# Substitutions in a nanobody against a Nocardioides IrrE-like protein

The target is an IrrE N-terminal-like domain-containing protein from Nocardioides, possibly just one domain of it.

Target sequence: MVSRWNPWRAVARRPDVTVVFDDPGEGNVGILDLRTRTITLCPTLLQDERRSTLTHELVHLERGSPCAPGDWEEREVARIAAGRIIPLPALVEAVKWSDHLEEQALELWVDEDTVRVRLRHLTDRERAELSQARAARDGLETSDGPTLAP

The binder is a nanobody of 124 residues, numbered sequentially along the chain rather than by an antibody scheme.

Starting sequence: QVQLQQSGGGLVQAGGSLRLSCAASGRSSYSYSTGWFRQAPGKEREFVGGIRSRGSSATYADSVRGRFTISRDDAKATVYLQMNSLKPEDTAVYYCATIRISSSSVGRRRSHIWGQGTQVTVSS

Co-folded model of the target and the binder:
């Protein structure tokens, strides 16, 4: 795990924000009440899921967007949240160790959906860096070896 | 699709122990958190505890903390609930369930795939 940003530290610096553990309703895993500045997290979430969900709700708070906005705002929040909790250097390391989403999520200490969102929204520059990291990993495995003899 | 098969359970005297099993079949890549829930007669289903899809970190409801332990065997794709120091209040149908979280246009939502349920009866 190489992530440096921590949503619990971020929320601790916001004394105006309350986090409660309760059923957010409607199958949601978290919800923000922007009026009361209260983040509700589902109590059945495990730690990596809590980290991911809290980050998502903090991005809603920062953007002033309620948790049931339109299609575009929810996608934008998800993109920003995934990028925040998974910086590019951490993502590069996770990809170098495994191509399996489950193993990447474990290394990054986030849920698998957050990794999926991060990978779906790579910039061209980020995509190039991941490709270079994979090639370097694969080149090391195949230097002088017969494994890449097609 | 993932399917959950439960086993274990039965009748036990207060103070006794039982181990429940929840075996997953289907996809070999297991990407879900697994939770244990219980429902006593006339009551709503309640969360007992859960464990991540990988690793050993687990979370427990206050009513069972220190008495119940959740573990997993990745080779068998099986999650266990070890119940010790059982009390008559623990009598319930116990369910395991996957917890799947997905991002969508309406937010982050969860869904469950449920096991069939296992009766646990603790006699006083």
């Amino acid at each position: 795990m190489v992530s440096r940003w921590n949503p619990w530290r971020a929320v601790a610096r916001r004394p105006d924000v309350t986090v409660v553990f309760d059923d957010p309703g409607e199958g949601n895993v978290g919800i923000l009440d922007l009026r009361t500045r209260t983040i509700t997290l589902c109590p059945t979430l495990l730690q990596d899921e809590r980290r991911s969900t809290l980050t998502h709700e903090l991005v809603h708070l920062e953007r002033g967007s309620p948790c049931a906005p339109g299609d575009w705002e929810e996608r934008e929040v998800a993109r920003i949240a995934a990028g925040r909790i998974i910086p590019l250097p951490a993502l590069v390391e996770a990809v170098k160790w495994s191509d399996h989403l489950e193993e990447q999520a474990l290394e990054l200490w986030v849920d698998e959906d957050t990794v999926r969102v991060r990978l779906r929204h790579l910039t061209d520059r980020e995509r190039a860096e991941l490709s270079q990291a994979r090639a370097a990993r694969d080149g090391l495995e195949t230097s002088d070896g017969p494994t890449l003899a097609p | 699709q993932v399917q959950l098969q439960q086993s274990g359970g039965g009748l036990v005297q207060a103070g006794g122990s039982l181990r429940l099993s929840c075996a997953a079949s289907g996809r070999s890549s297991y990407s879900y958190s697994t939770g244990w829930f219980r429902q006593a007669p006339g009551k709503e289903r309640e969360f007992v505890g859960g464990i991540r899809s990988r690793g050993s970190s687990a979370t427990y409801a206050d009513s069972v903390r220190g008495r119940f332990t959740i573990s997993r065997d990745d080779a068998k794709a099986t999650v266990y609930l070890q119940m010790n120091s059982l009390k008559p209040e623990d009598t319930a149908v116990y369910y395991c369930a996957t917890i799947r979280i997905s991002s969508s246009s309406v937010g982050r939502r969860r869904s469950h795939i449920w096991g069939q349920g296992t009766q646990v009866t603790v006699s006083s």

The target's site combines loops, including E26 to V29 and C42 to L46, with helices carrying acidic residues such as D48, E49, E103 and D113. All structures and binding changes here are computed, not measured. Each trial makes substitutions in the running best binder and is compared with it.

## Trial 1: S to N at position 105, V to F at position 106

Weaker or stronger: the binder with N105 and F106?

Result: Neither, by prediction, so the starting design stays.

In CDR3, S105 rests against target D71, while V106 only grazes the target. N105 adds backbone hydrogen bonds with target G70 and D71, and F106 lies against P69 and G70. Binder R109, however, loses its hydrogen bond to target N28, so gains and losses may cancel.

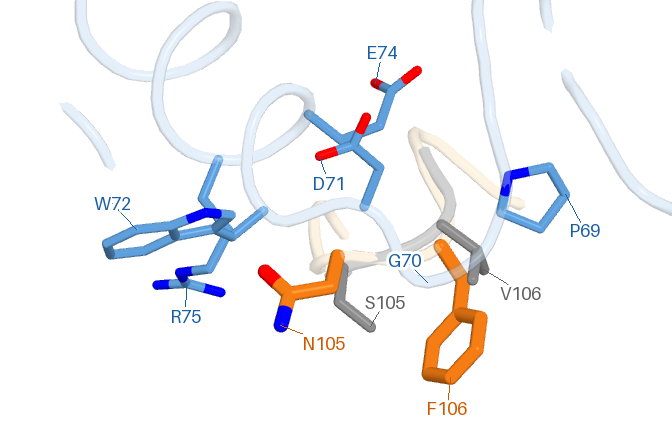
Positions 105 (S to N) and 106 (V to F) near target P69, G70 and D71, with old side chains gray, new ones orange and target residues blue. These views use one predicted model apiece and draw its polar contacts as dashes; a bond that most other predictions lack is treated as absent in the text.

## Trial 2: I to V at position 101, R to Q at position 110

If built, would the variant with V101 and Q110 outbind the running best?

Result: Probably not; it is predicted to fall far short.

Both positions are in CDR3. I101 sits against target V29 and E49, while R110 hydrogen-bonds to target T44 and, backbone to backbone, G27. The variant cannot be placed reliably. Valine may leave a gap beside V29, but either substitution could be responsible.

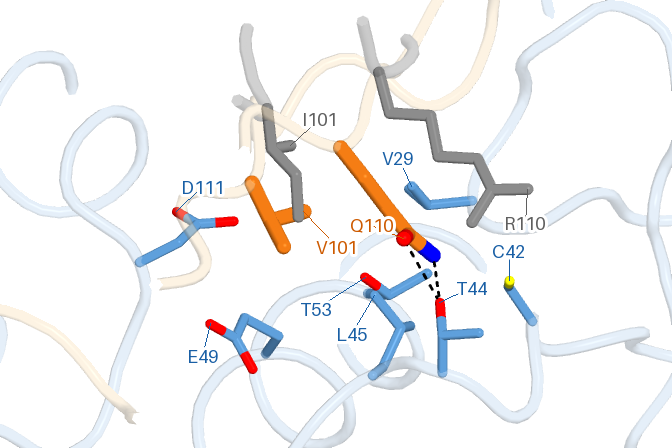
Positions 101 (I to V) and 110 (R to Q) near target V29, T44 and E49.

## Trial 3: R to F at position 108, R to N at position 109

How do F108 and N109 affect the thermodynamic favourability of binding?

Result: The predicted favourability drops sharply.

In CDR3, R108 forms salt bridges with target D111 and D113, hydrogen-bonds to T53, touches S52 and H56, and pairs its backbone with V29. R109 hydrogen-bonds to target N28 and the E26 backbone. No dependable pose emerges, plausibly because phenylalanine cannot replace arginine's charged network, though N109 may contribute.

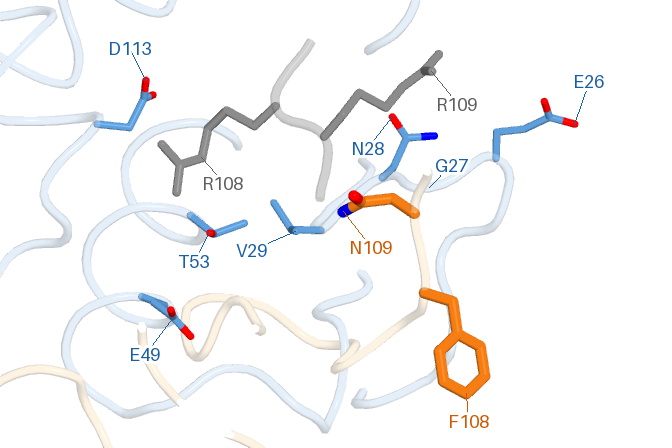
Positions 108 (R to F) and 109 (R to N), overlaid on the earlier pose near target N28, T53 and D113.

## Trial 4: G to P at position 107, R to Q at position 110

Weaker or stronger: the binder with P107 and Q110?

Result: Much weaker, the model predicts.

G107, in CDR3, merely brushes target E74, and the variant's placement is uncertain. Glycine permits backbone angles that proline forbids, so the loop may be distorted. Q110 is present again, however, which leaves the cause open.

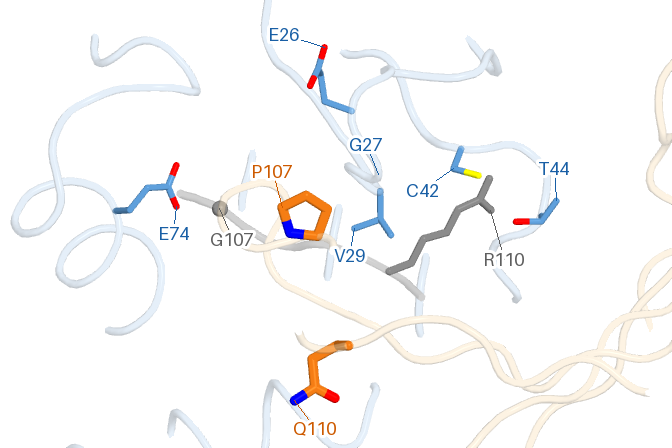
Positions 107 (G to P) and 110 (R to Q), overlaid on the earlier pose near target G27, T44 and E74.

## Trial 5: G to Q at position 107, R to K at position 109

Would a binder with Q107 and K109 beat the running best?

Result: Probably not; its predicted binding is weaker.

Lysine keeps the charge of R109, which lies along target G27 and N28, while glutamine adds a side chain where there was none. Without a trustworthy pose, the contacts cannot separate the two effects.

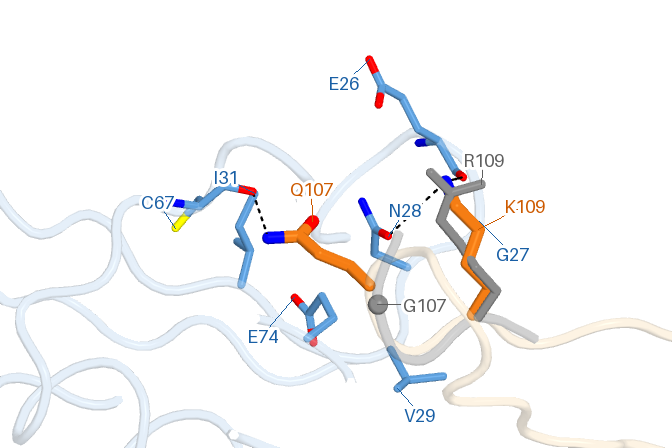
Positions 107 (G to Q) and 109 (R to K) near target E26, N28 and E74.

## Trial 6: S to L at position 29, I to L at position 101

What do L29 and L101 do to the favourability of binding?

Result: It goes down steeply in the prediction.

Binder S29, in CDR1, has no lasting contact with the target, whereas I101 meets target V29 and E49. The model finds no convincing arrangement. Leucine matches isoleucine in size but branches differently, so shape may matter at 101, although an indirect effect of L29 is possible.

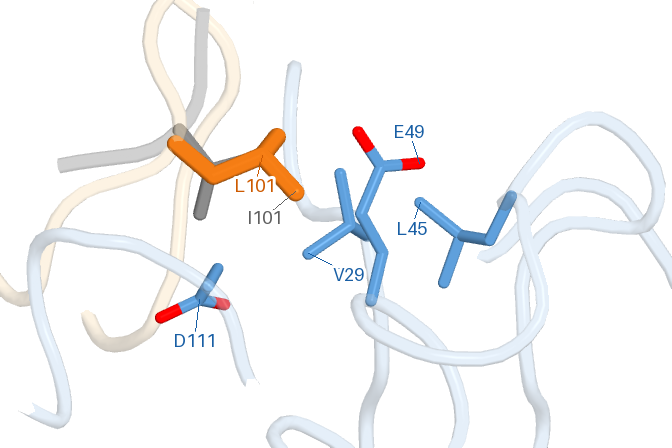
Position 101 (I to L) near target V29, L45 and E49.

## Trial 7: S to D at position 57, R to K at position 109

Weaker or stronger: the binder with D57 and K109?

Result: Stronger, by prediction, and this becomes the running best.

S57, in CDR2, makes no consistent contact, while D57 just reaches target L46 and Q47. K109 keeps arginine's hydrogen bonds to target N28 and the E26 backbone but no longer lies against G27. These small shifts hardly explain the gain. Lysine is evidently acceptable here, casting suspicion on Q107 in trial 5.

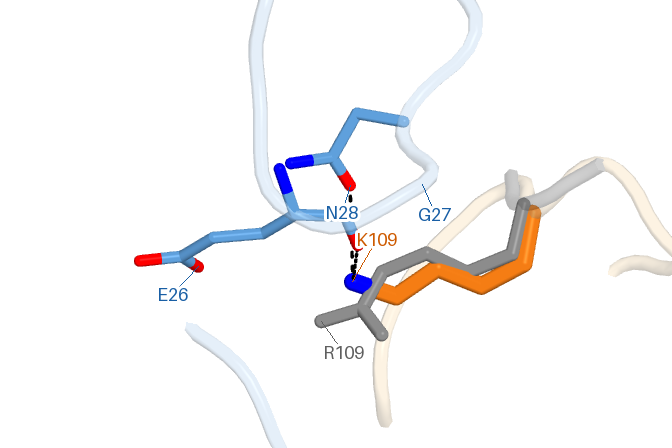
Position 109 (R to K) beside target E26, G27 and N28.

## Trial 8: R to K at position 54, I to M at position 101

If made, would the variant with K54 and M101 outbind the running best?

Result: Probably not; it is expected to fall short.

In CDR2, R54 forms a salt bridge with target E103, whereas K54 only leans against E102. M101 keeps isoleucine's contacts with target V29 and E49 and adds L45. The lost bridge is a plausible cost, but flexible methionine may also fit less well.

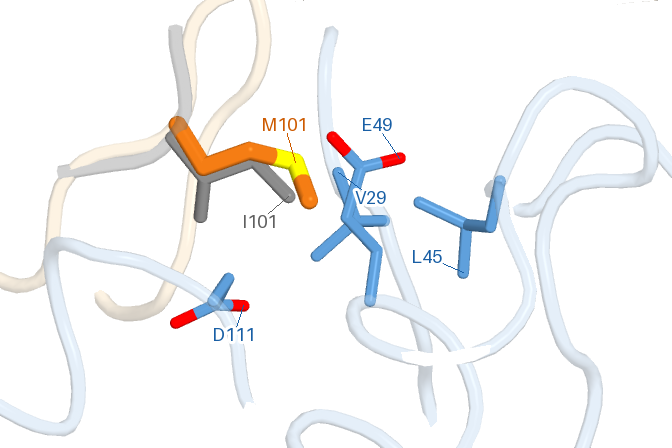
Position 101 (I to M) near target V29, L45 and E49.

## Trial 9: R to K at position 52, S to K at position 105

How does the favourability of binding respond to K52 and K105?

Result: It is predicted to be essentially unaffected, so the running best stands.

In CDR2, R52 lies against target L46 and forms a salt bridge with D48. K52 touches both but loses the bridge. K105 trades serine's backbone hydrogen bond with target G70 for contact with D71. Both positions seem to tolerate lysine, whose charge suits these acidic neighbours.

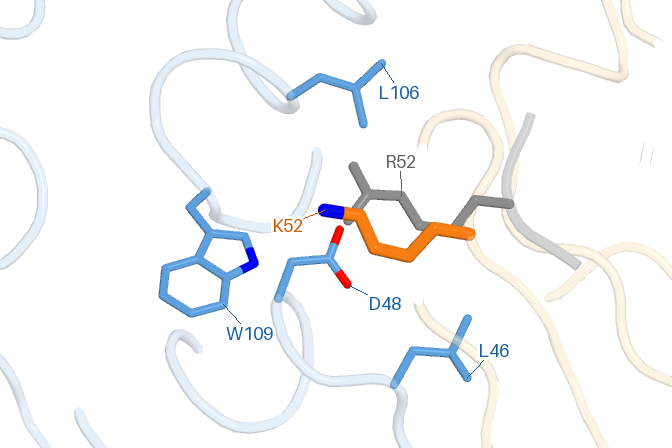
Position 52 (R to K) near target L46 and D48.

## Trial 10: S to P at position 103, R to K at position 108

Weaker or stronger: the binder with P103 and K108?

Result: Far weaker, according to the model.

S103, in CDR3, hydrogen-bonds to target D113 through both backbone and side chain, and proline has neither donor. Lysine keeps the charge of R108 but lacks its broad guanidinium group, which spans target D111 and D113. Either loss could explain why the variant has no reliable placement.

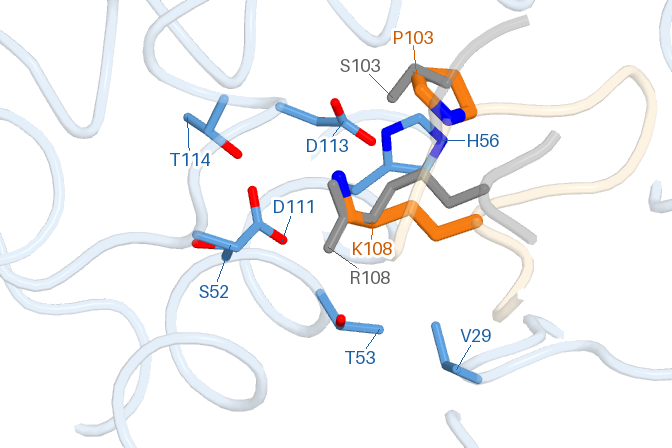
Positions 103 (S to P) and 108 (R to K) near target T53, D111 and D113.

## Trial 11: G to Y at position 107, R to T at position 108

Would a binder with Y107 and T108 beat the running best?

Result: Probably not; the prediction puts it far behind.

Threonine is short and neutral, so it cannot make the salt bridges of R108 with target D111 and D113. Tyrosine brings a large ring next door. The pose is unresolved, and both substitutions are suspects.

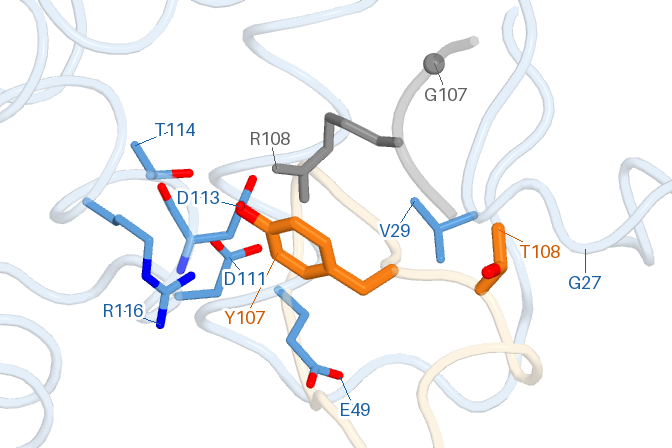
Positions 107 (G to Y) and 108 (R to T), overlaid on the earlier pose near target V29, D111 and D113.

## Trial 12: Y to D at position 30, R to S at position 108

What happens to the favourability of binding with D30 and S108?

Result: The computed favourability falls a long way.

Y30, in CDR1, only skims target E102, though aspartate there could be repelled. Serine gives up the reach and charge of R108, which seems the larger loss. Again, no credible pose is found.

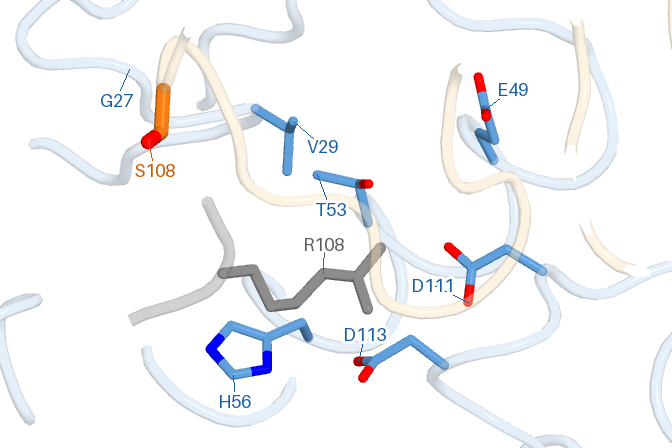
Position 108 (R to S), overlaid on the earlier pose near target T53, D111 and D113.

## Trial 13: S to D at position 103, S to F at position 105

Weaker or stronger: the binder with D103 and F105?

Result: Weaker, the model predicts.

Aspartate replaces the hydroxyl that bonds to target D113 with a like charge. Phenylalanine adds bulk where S105 meets target G70. The variant's position is uncertain, but since 105 has accepted asparagine and lysine, repulsion at 103 is the likelier explanation.

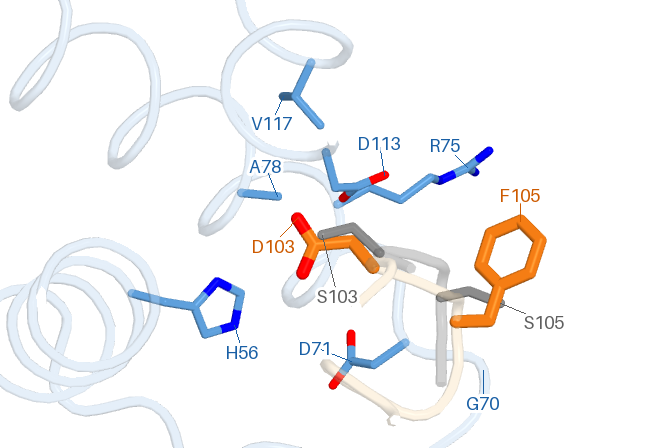
Positions 103 (S to D) and 105 (S to F) near target G70, D71 and D113.

## Trial 14: Y to H at position 32, G to Y at position 107

If built, would the variant with H32 and Y107 outbind the running best?

Result: Probably not; it is modelled as much weaker.

Y32, in CDR1, has no regular target contact, and G107 scarcely meets target E74, so lost contacts do not explain the drop. The variant has no dependable pose. The recurring losses involving 107 suggest that the loop needs glycine's compactness or flexibility.

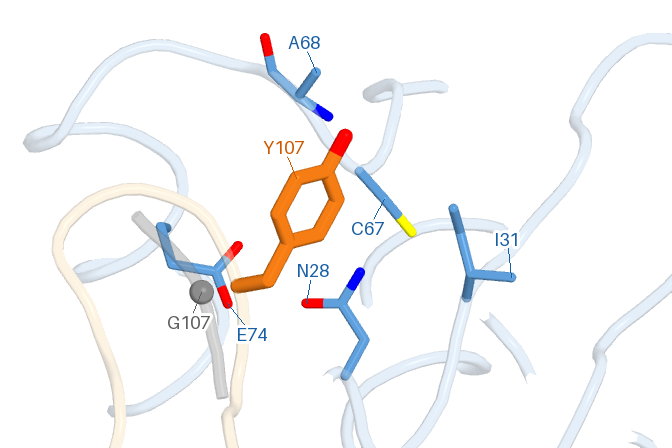
Position 107 (G to Y) near target N28, C67 and E74.

## Trial 15: Y to G at position 30, R to Q at position 110

How do G30 and Q110 affect the favourability of binding?

Result: It goes up in the prediction, and both substitutions are carried forward.

Q110 loses the salt bridge that R110 now makes with target E49, but keeps the hydrogen bonds to G27 and T44 and rests against V29. G30 gives up tyrosine's faint contact with target E102. Its neighbour S31 gains contact with E102 and a hydrogen bond to target E112, and binder framework residue F37 meets target T44.

Removing the ring may let CDR1 settle closer, though neither substitution is tested alone. The losses in trials 2 and 4 may therefore reflect V101 and P107, or the earlier background.

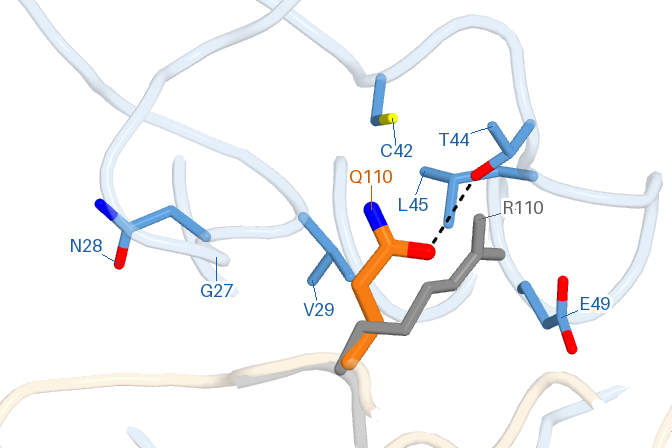
Position 110 (R to Q) near target G27, V29 and T44.

## Trial 16: A to T at position 58, K to R at position 109

Weaker or stronger: the binder with T58 and R109?

Result: Stronger, by prediction, making this the running best.

In CDR2, T58 only grazes target L46, as alanine does. The restored R109 keeps the hydrogen bond to the target's E26 backbone and regains contact with G27, but lacks lysine's hydrogen bond to N28. The contacts offer no clear reason for the gain.

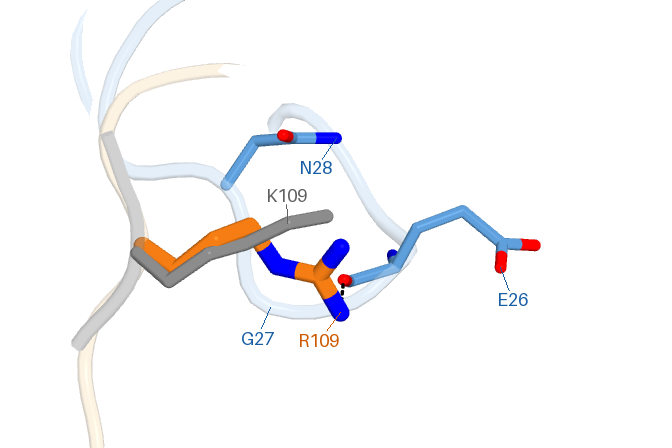
Position 109 (K to R) beside target E26, G27 and N28.

## Trial 17: S to G at position 31, D to K at position 57

Would a binder with G31 and K57 beat the running best?

Result: Probably not; its expected binding is far weaker.

S31 hydrogen-bonds to target E112 through backbone and side chain, and glycine removes the hydroxyl. D57 now lies against target L46 and Q47 and hydrogen-bonds to the Q47 backbone. Lysine might seem better suited to nearby target D48, yet the variant cannot be placed with confidence. The lost hydrogen bonds may outweigh any relief of repulsion.

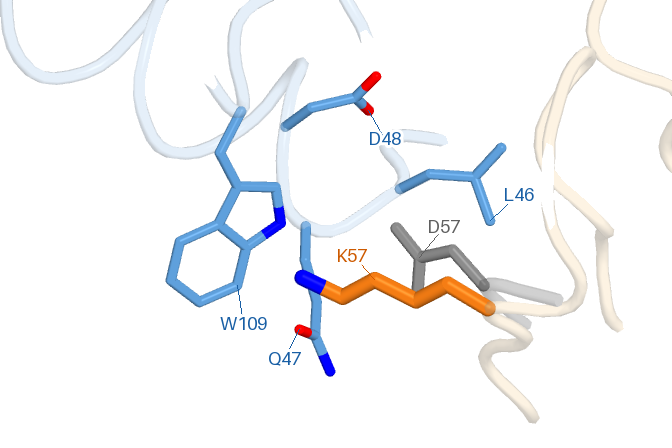
Position 57 (D to K), overlaid on the earlier pose near target L46, Q47 and D48.

## Trial 18: R to I at position 52, G to N at position 107

How is the favourability of binding affected by I52 and N107?

Result: The model has it falling sharply.

R52 now forms salt bridges with target D48 and E49, which isoleucine, unlike the lysine tolerated earlier, cannot offset with any charge. Asparagine also displaces the glycine at 107. No reliable pose remains, and either substitution could account for that.

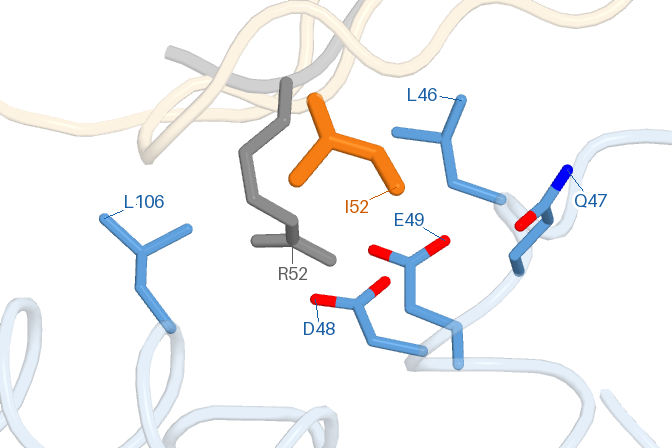
Position 52 (R to I), overlaid on the earlier pose near target L46, D48 and E49.

## What this target wants from a binder

The overall best comes from trial 16. Relative to the start, it carries Y to G at position 30, S to D at 57, A to T at 58 and R to Q at 110. Its predicted binding is far better, with moderate confidence in the interface.

Final sequence: QVQLQQSGGGLVQAGGSLRLSCAASGRSSGSYSTGWFRQAPGKEREFVGGIRSRGSDTTYADSVRGRFTISRDDAKATVYLQMNSLKPEDTAVYYCATIRISSSSVGRRQSHIWGQGTQVTVSS

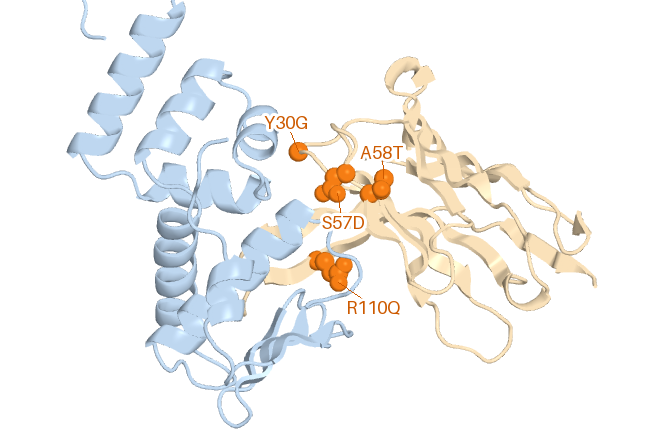
The final complex, with the target pale blue, the binder pale orange and side chains that differ from the start as orange spheres.

Every trial pairs two substitutions, so preferences at single positions are inferences. In CDR3, the predictions favor arginine at 108 for target D111 and D113, serine at 103 for D113, isoleucine at 101 against V29, and glycine at 107. Position 109 accepts arginine or lysine beside the target's E26 loop, glutamine at 110 preserves the bonds to G27 and T44, and 105 is comparatively permissive.

Elsewhere, they favor a positive side chain at 52 by target D48 and E49, arginine at 54 for E103, aspartate at 57 for the Q47 backbone, and serine at 31 for E112, with glycine beside it at 30. Binder T59 hydrogen-bonds to target R50, and framework F37 and F47 cover target T44, though none of these three is varied.

The predictions argue against replacing I101, G107 or R108, even conservatively, against proline or an acid at 103, and against adding positive charge at the expense of existing hydrogen bonds merely because the site is acidic.